Side-chain edits in a minibinder against FitB

The target, probable ribonuclease FitB from Pseudomonadota: MYRYLFDTNIVSELYKLRNDKMDVNVRQWLRGVNPSQTNISCITLSEIKTGILLKARKDKEQSDRLNDWFENNVLKAYQTKAFVVNNDIALLASEYHIPNKMDLNDAYIAATAKYHNLILVTRNTKDFIRCDVRLFNPFETA

The starting binder, 70 residues long: SPDDDDAEPNPKTEGGRLYIQFMITTFTQRIAELKVKAAELKAAGDTEGFRKAYAKLQTSKEQLAKYQAL

Co-folded model of the target and the binder:
Amino acid sequence: MYRYLFDTNIVSELYKLRNDKMDVNVRQWLRGVNPSQTNISCITLSEIKTGILLKARKDKEQSDRLNDWFENNVLKAYQTKAFVVNNDIALLASEYHIPNKMDLNDAYIAATAKYHNLILVTRNTKDFIRCDVRLFNPFETA
Amino acid sequence: SPDDDDAEPNPKTEGGRLYIQFMITTFTQRIAELKVKAAELKAAGDTEGFRKAYAKLQTSKEQLAKYQAL
């Protein structure tokens, strides 16, 4: 059975599903996915919360709705299941900055997927080509 | 009032029904995991850990009931 690591964009698609606004390809793929197969990084928790906090500066009402969703869905489902960055993951992530530095959070997420043998589910598979990690883009048809 | 369709998932749409089912499955599995964790913490005499796990278990039951009622 496949085990998936969702990036922030994929978790955001779950929010859109509530109003039938999820990308049609992602929705079709998600129909065959059991939630037990789905995982996130603690880095992804941080990215989501950061985005919500930044949103409050421009649109408090939308930020409050997103934070309600984050607190009651994402955290309650994933907080004790989210992968932490341990020493081995941190050191593996450092290797991804050679020959060229990549986004720090992306390096930690890729290293998490590599370390735990997870398929990294992302819209931006090109950003991770050098990480030698299994990738899947559910926004594209087969 | 703009775009209040973000407040709750819409069970009249395929996307809303899929989200509801995904959340029912998620919290059902979470409840099972927390029951095991709470029992382990109680057996180990970890009173603080048990209290925290029990609170999360009750919260997860509330979420499951919410989605089952939609």

The site ran from a charged edge (target Arg18, Asp20, Arg27 and Arg31), across a hydrophobic patch (target Leu14, Leu17, Leu30 and Pro35), to a largely polar helix end and loop (target Asn73 to Lys81). The binder laid its N-terminal loop beside target Arg18, its first helix across the patch, and its second helix near target Lys76. All structures and outcomes here were computed, and none was tested by experiment. Each design was built from, and compared with, the best so far, called the incumbent.

1. Ala7Glu/Thr13Ser/Lys35Glu/Ala53Val had a neutral predicted binding outlook. In the binder's loop, Glu7 kept the backbone hydrogen bond to target Arg18, which needs no particular side chain, but brought a like charge near target Asp68. Binder Ser13 touched target Asp20 as threonine had, and helical positions 35 and 53 made no lasting contact.

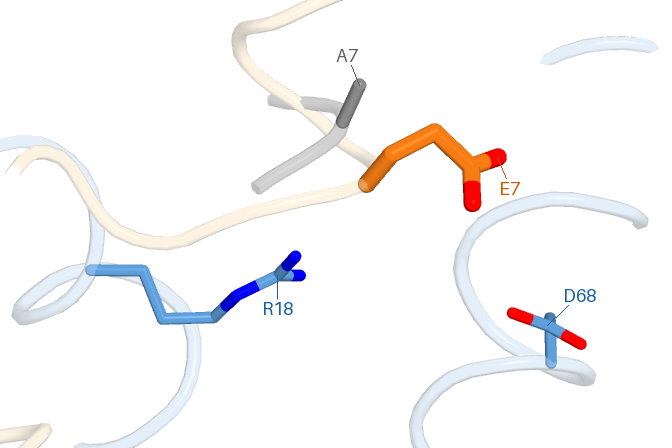
Ala7Glu beside target Arg18 and Asp68, with the old side chain gray, the new one orange and target residues blue. Throughout, dashed lines are the polar contacts of just the one model drawn; the discussion ignores those that don't recur across predictions.

2. Basically, Glu8Asp/Pro9Tyr/Arg30Thr/Gln63His left predicted binding about where it was. Binder position 30, in the first helix, traded hydrogen bonds to target Thr80 and the Lys76 backbone for one to the Ala77 backbone, while binder His63 bonded to target Lys76. In the binder's loop, Asp8 and Tyr9 only grazed target Arg18. Gains and losses may have cancelled.

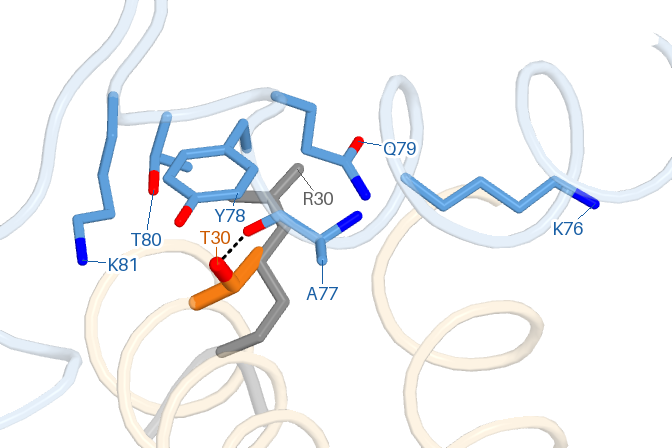
Arg30Thr with the target stretch from Lys76 to Lys81.

3. Once Pro9Tyr was made alone, the binder was predicted to grip more loosely than the incumbent. Both residues rested against target Arg18, so the contacts did not explain the drop. Proline may have steadied the loop, in which case the accompanying edits in design 2 masked its loss.

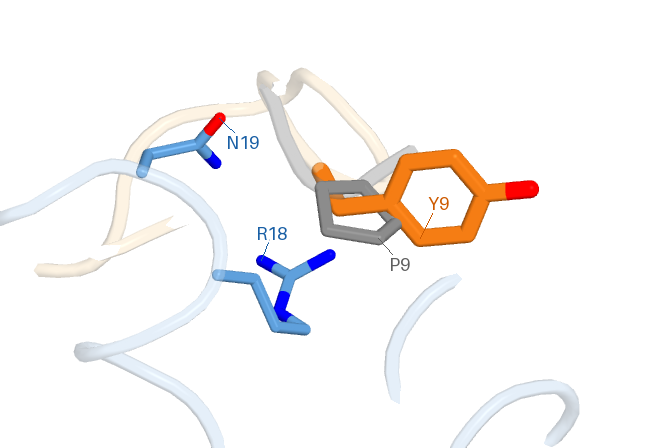
Pro9Tyr next to target Arg18 and Asn19.

4. For Thr25Ile, the computed outlook was neutral. This first-helix position lay against target Pro35 before and after, and a more hydrophobic side chain brought no evident benefit.

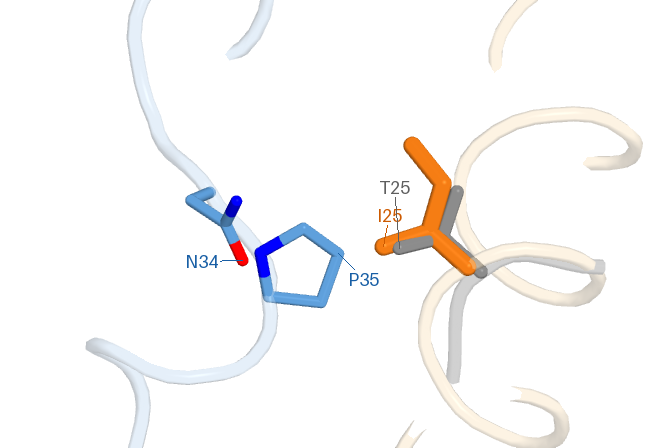
Thr25Ile beside target Asn34 and Pro35.

5. Glu8Thr/Thr13Asn/Gly16Leu/Tyr19Ile pushed predicted binding sharply downward, and the binder could no longer be placed reliably. In the incumbent's first helix, Tyr19 had nestled against target Leu14, Leu17 and Arg18 and hydrogen-bonded to Trp69 and Asn73, while binder Gly16 skimmed target Leu17 and Arg18. Losing the phenol ring or crowding the glycine's position could each have hurt, but neither was separated from the loop edits.

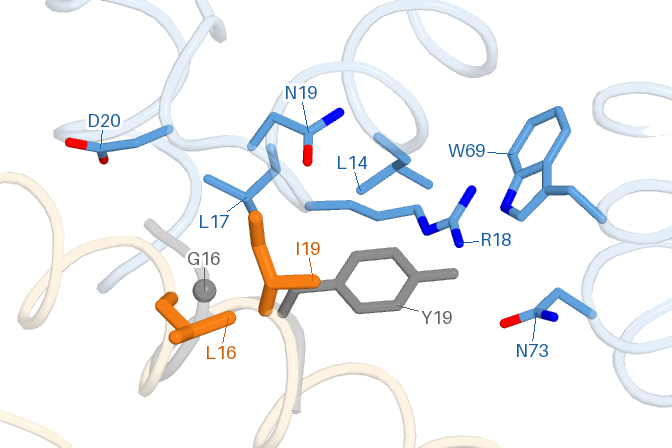
Tyr19Ile and Gly16Leu, laid onto the earlier design's pose, near target Leu14, Leu17, Arg18, Trp69 and Asn73.

6. With Tyr54Phe, the modelled grip was about as tight as the incumbent's. Neither ring engaged the target steadily from this second-helix position, so the hydroxyl appeared dispensable. Elsewhere, binder Leu18 shifted from target Arg31 to Arg27.

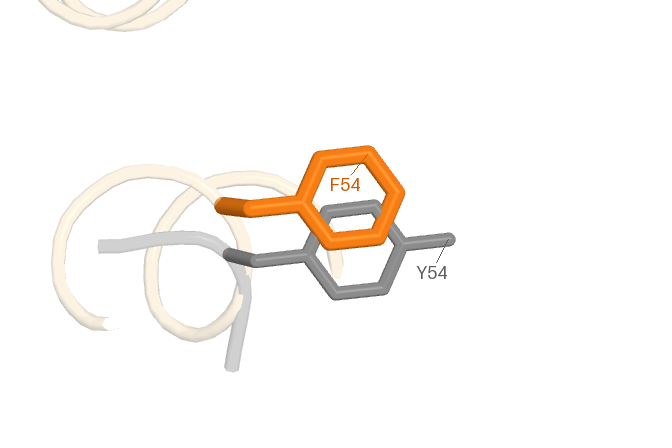
Tyr54Phe, with no target residue close enough to draw.

7. The predicted outlook for Leu18Glu/Gln29Glu was neutral. Binder Leu18 had leaned on target Leu17 and Arg31; glutamate kept the Leu17 contact and formed salt bridges with target Arg27 and Arg31. Farther along the first helix, binder Glu29 retained hydrogen bonds to target Asn34 and the Ser36 backbone but fitted less closely against Ser36. One edit may have offset the other.

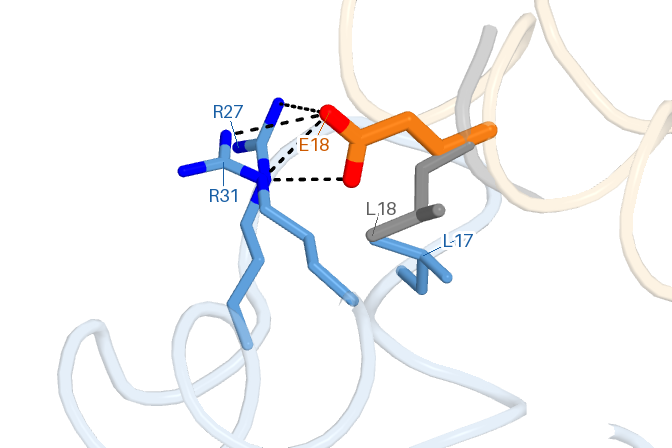
Leu18Glu among target Leu17, Arg27 and Arg31.

8. Basically, Pro9Gly/Thr26Ser/Arg30Gln/Thr59Asp moved computed binding neither way. Binder Gln30 gave up arginine's hydrogen bond to target Thr80 but bonded to Gln79 and the backbones of Lys76 and Ala77. Binder Asp59 turned a simple contact with target Lys76 into a salt bridge. The smaller Gly9 and Ser26 of the binder scarcely reached target Arg18 and Pro35, respectively, perhaps cancelling those polar gains.

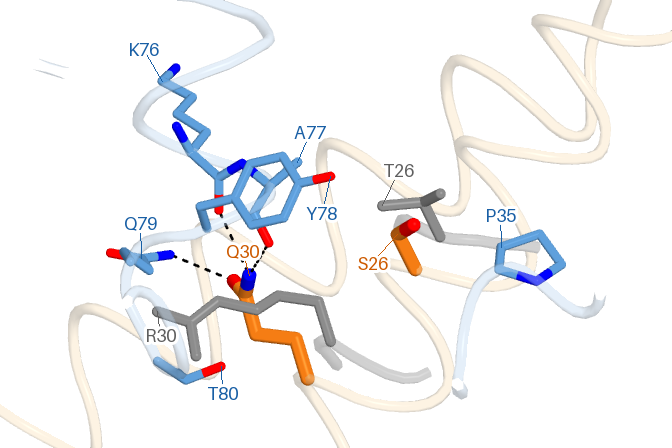
Arg30Gln and Thr26Ser with target Pro35 and Lys76 through Thr80.

9. Once Gly16Asp was made, the binder was expected to hold far more loosely than the incumbent, and no dependable bound arrangement emerged. Binder Gly16 had sat where the first helix passed target Leu17 and Arg18. There was probably little room for a side chain, and a carboxylate may also have been repelled by target Asp20. Crowding would fit the leucine in design 5 too.

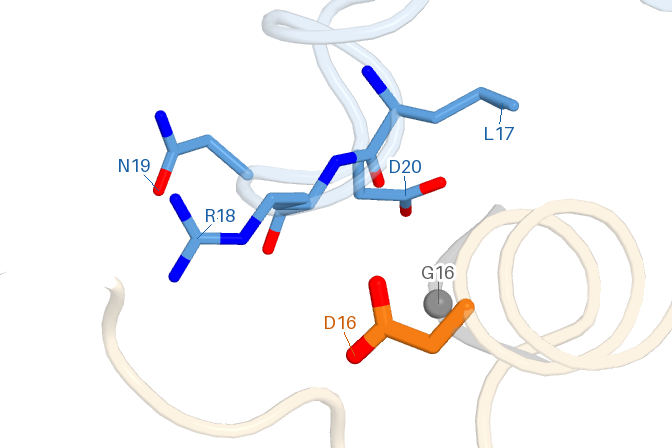
Gly16Asp beside target Leu17, Arg18, Asn19 and Asp20.

10. Phe22Leu/Gln29Glu/Thr59Lys/Ser60Leu gave a neutral modelled outlook. Binder Leu22 still met target Leu30 and Pro35, suggesting that an aliphatic group could stand in for the ring. Binder Glu29 lost the hydrogen bonds to target Asn34 and Ser36. On the binder's second helix, Lys59 largely withdrew from target Lys76 as binder Leu60 settled against it.

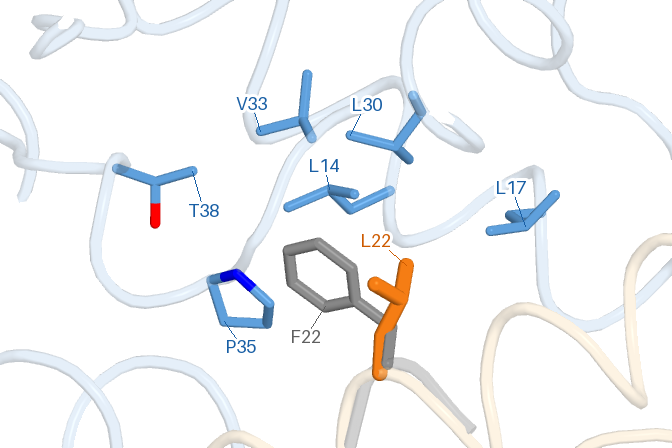
Phe22Leu among target Leu14, Leu17, Leu30, Val33, Pro35 and Thr38.

11. Phe22Arg/Tyr67Ala drove predicted binding steeply downward and left the binder's placement uncertain. Arginine put a charge where binder Phe22 had covered target Leu30 and Pro35, and alanine removed the group through which binder Tyr67 had bonded to target Asn73. Burying a charge among hydrophobic residues is usually costly, although either edit could have contributed.

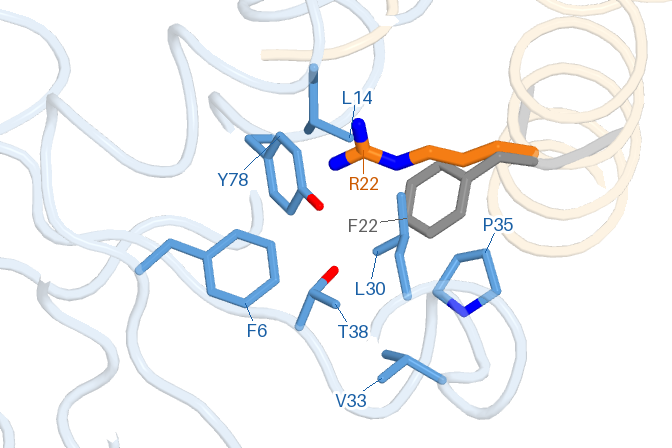
Phe22Arg, laid onto the earlier design's pose, near target Leu14, Leu30, Val33, Pro35 and Tyr78.

12. With Asp3Trp/Phe27Asp, the predicted grip was looser than the incumbent's, and the complex could not be modelled with confidence. Binder Asp3, in the loop, had held no stable contact, whereas binder Phe27 had lain across target Lys76 and Ala77. Replacing that broad nonpolar surface with a short acid seemed the likelier cause, though it was not isolated.

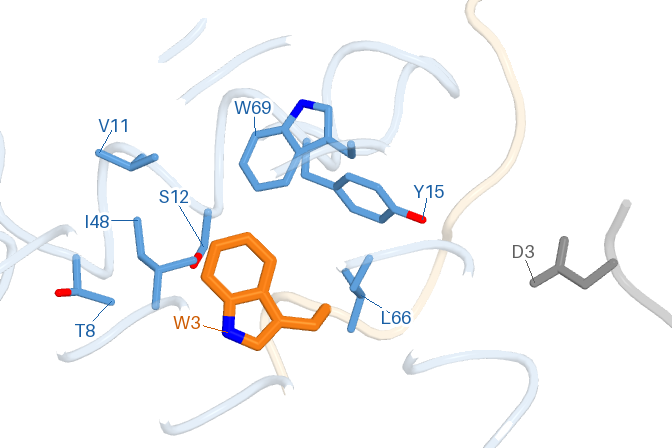
Asp3Trp, laid onto the earlier design's pose, with target residues including Val11, Tyr15, Leu66 and Trp69.

13. The predicted outlook for Asp5Thr/Gln29Asn/Arg30Gln/Lys56Ser was positive, and this design replaced the start as incumbent. Binder Gln30 hydrogen-bonded to target Gln79 and the Lys76 and Ala77 backbones; an amide suits the exposed backbone at a helix end. Binder Leu34 also met target Thr80, and binder Ser60 bonded to target Gln79. Meanwhile, binder Thr5 lost the salt bridge to target Lys21, and binder Asn29 and Ser56 made only glancing contacts. Arg30Gln had also appeared in the neutral design 8, so it could not take sole credit.

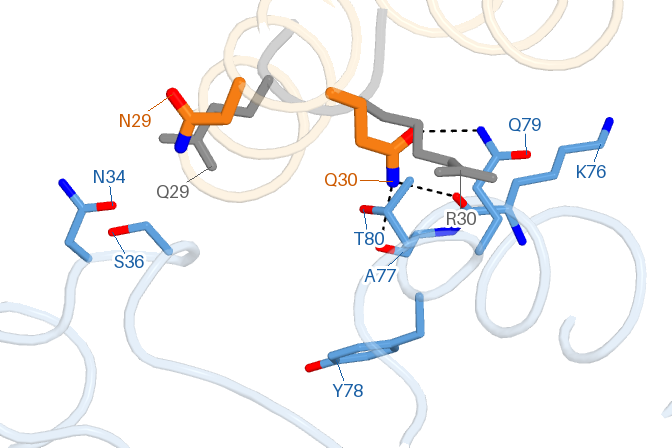
Arg30Gln and Gln29Asn with target Asn34, Ser36 and Lys76 through Thr80.

14. Basically, Asp4Asn/Glu14Lys/Thr26Phe/Ser56Thr left expected binding level with the new incumbent's. Binder Phe26 reached beyond target Ala77 to Pro35, Tyr78 and Lys81, and binder Thr56 touched target Thr80. However, binder Lys14 forfeited the salt bridge to target Arg31, and binder Gln30 lost its bonds to target Lys76 and Gln79, plausibly balancing the added surface. Binder position 4 stayed clear of the interface.

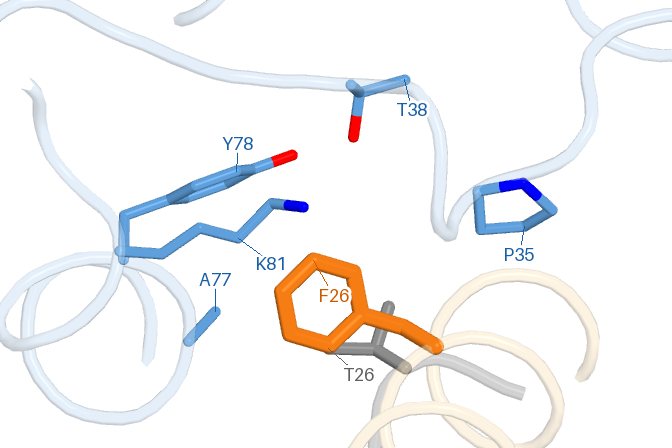
Thr26Phe among target Pro35, Thr38, Ala77, Tyr78 and Lys81.

15. Once Leu18Glu was made alone, the binder was predicted to grip more tightly than the incumbent, and the edit was carried forward. Binder Glu18 preserved leucine's contact with target Leu17 and added salt bridges to Arg27 and Arg31. Glutamate probably suited this border because its methylenes could meet the hydrophobic patch while its carboxylate reached the arginines. The same bridges had brought no net gain in design 7, where Gln29Glu or the different background may have obscured their value.

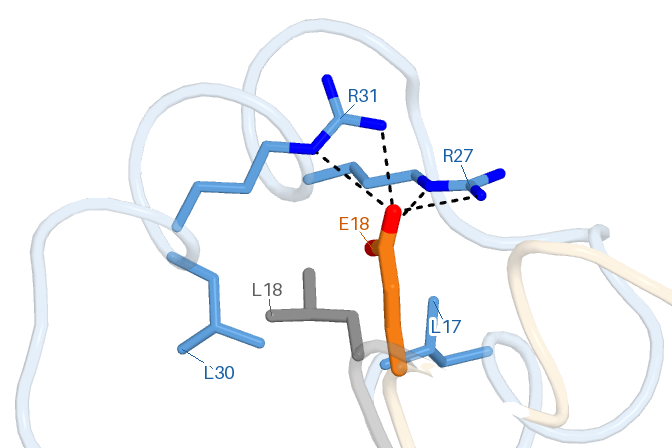
Leu18Glu with target Leu17, Arg27, Leu30 and Arg31.

16. Tyr19Gln/Phe27Glu had a strongly negative computed outlook, with no trustworthy placement on the target. Binder Tyr19 had covered target Leu14, Leu17 and Arg18 and bonded to Asn73, while binder Phe27 had covered target Lys76 and Ala77. Flexible polar chains presumably could not replace these rings. This echoed designs 5 and 12 without apportioning the loss.

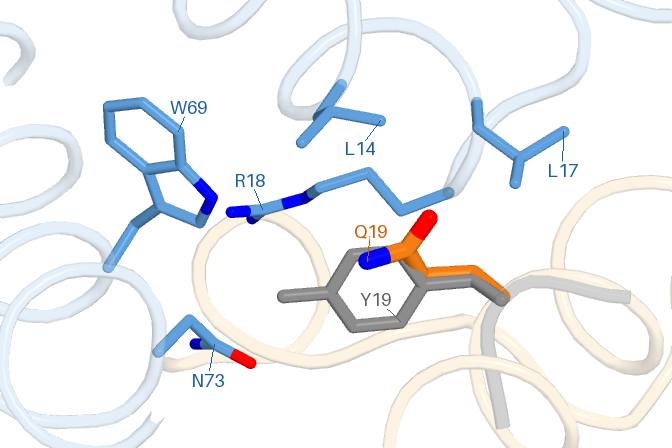
Tyr19Gln near target Leu14, Leu17, Arg18, Trp69 and Asn73.

17. Phe22Trp/Ser56Lys pushed predicted binding upward, and this design became the incumbent. Binder Trp22 kept phenylalanine's contacts with target Leu14, Leu30 and Pro35 and extended to Val33 and Thr38, apparently filling the patch more fully. Binder Lys56, a return to the starting residue, kept the backbone hydrogen bond to target Gln79 and now also lay against it. Binder Glu33 gained a bond to target Thr80. Either edit, or both, could have supplied the improvement.

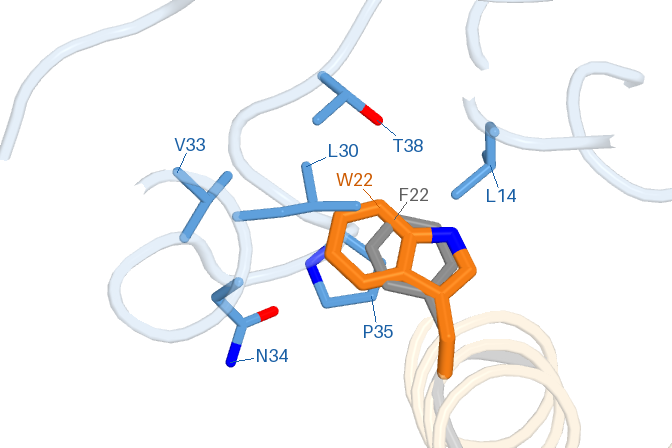
Phe22Trp among target Leu14, Leu30, Val33, Asn34, Pro35 and Thr38.

18. With Glu8Trp/Glu14Lys/Thr26Val/Gln63Val, the modelled grip was looser than the incumbent's. Binder Trp8 gained a backbone hydrogen bond to target Arg18, binder Val26 added contact with target Pro35, and binder Val63 stayed against target Lys76. Binder Lys14, however, lost the salt bridge to target Arg27 and put a positive charge near the arginines. That reversal was a plausible cause, provided other edits had compensated for it in design 14.

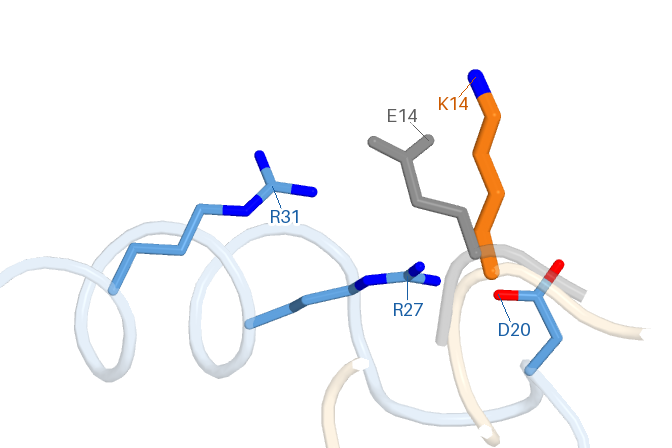
Glu14Lys near target Asp20, Arg27 and Arg31.

Design 17 was the best overall, with a confidently modelled interface and far better predicted binding than the start. Its net edits were Asp5Thr/Leu18Glu/Phe22Trp/Gln29Asn/Arg30Gln.

Its sequence: SPDDTDAEPNPKTEGGREYIQWMITTFTNQIAELKVKAAELKAAGDTEGFRKAYAKLQTSKEQLAKYQAL

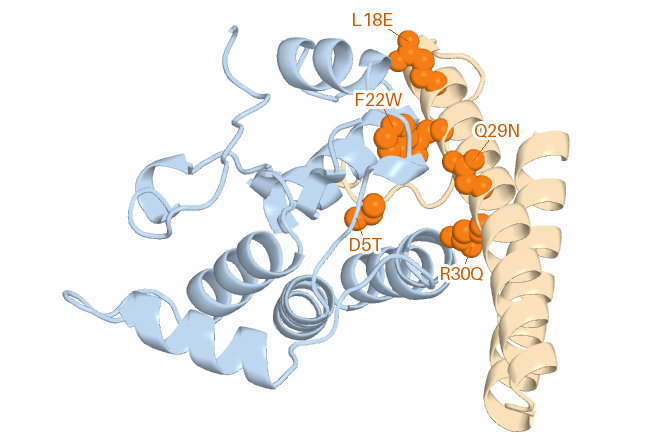
The final complex, with the target pale blue, the binder pale orange and side chains that differ from the start as orange spheres.

Against this target, the predictions favored a first helix with a hydrophobic middle and polar flanks. In the middle, they favored a large nonpolar residue at binder position 22, with tryptophan in the best design, and aromatic rings at 19 and 27, although none of these positions was edited alone. Toward target Arg27 and Arg31, they favored glutamate at binder position 18 and, less certainly, at 14. Toward target Lys76 to Thr80, the best design offered hydrogen bonds from binder Gln30, Glu33, Ser60 and the Lys56 backbone.

The predictions also favored keeping binder Gly16 and, more tentatively, Pro9, while tolerating the edits tried at positions 25 and 54. They disfavored designs that added a side chain at binder position 16, placed a charge at 22 or 27, or removed the ring at 19.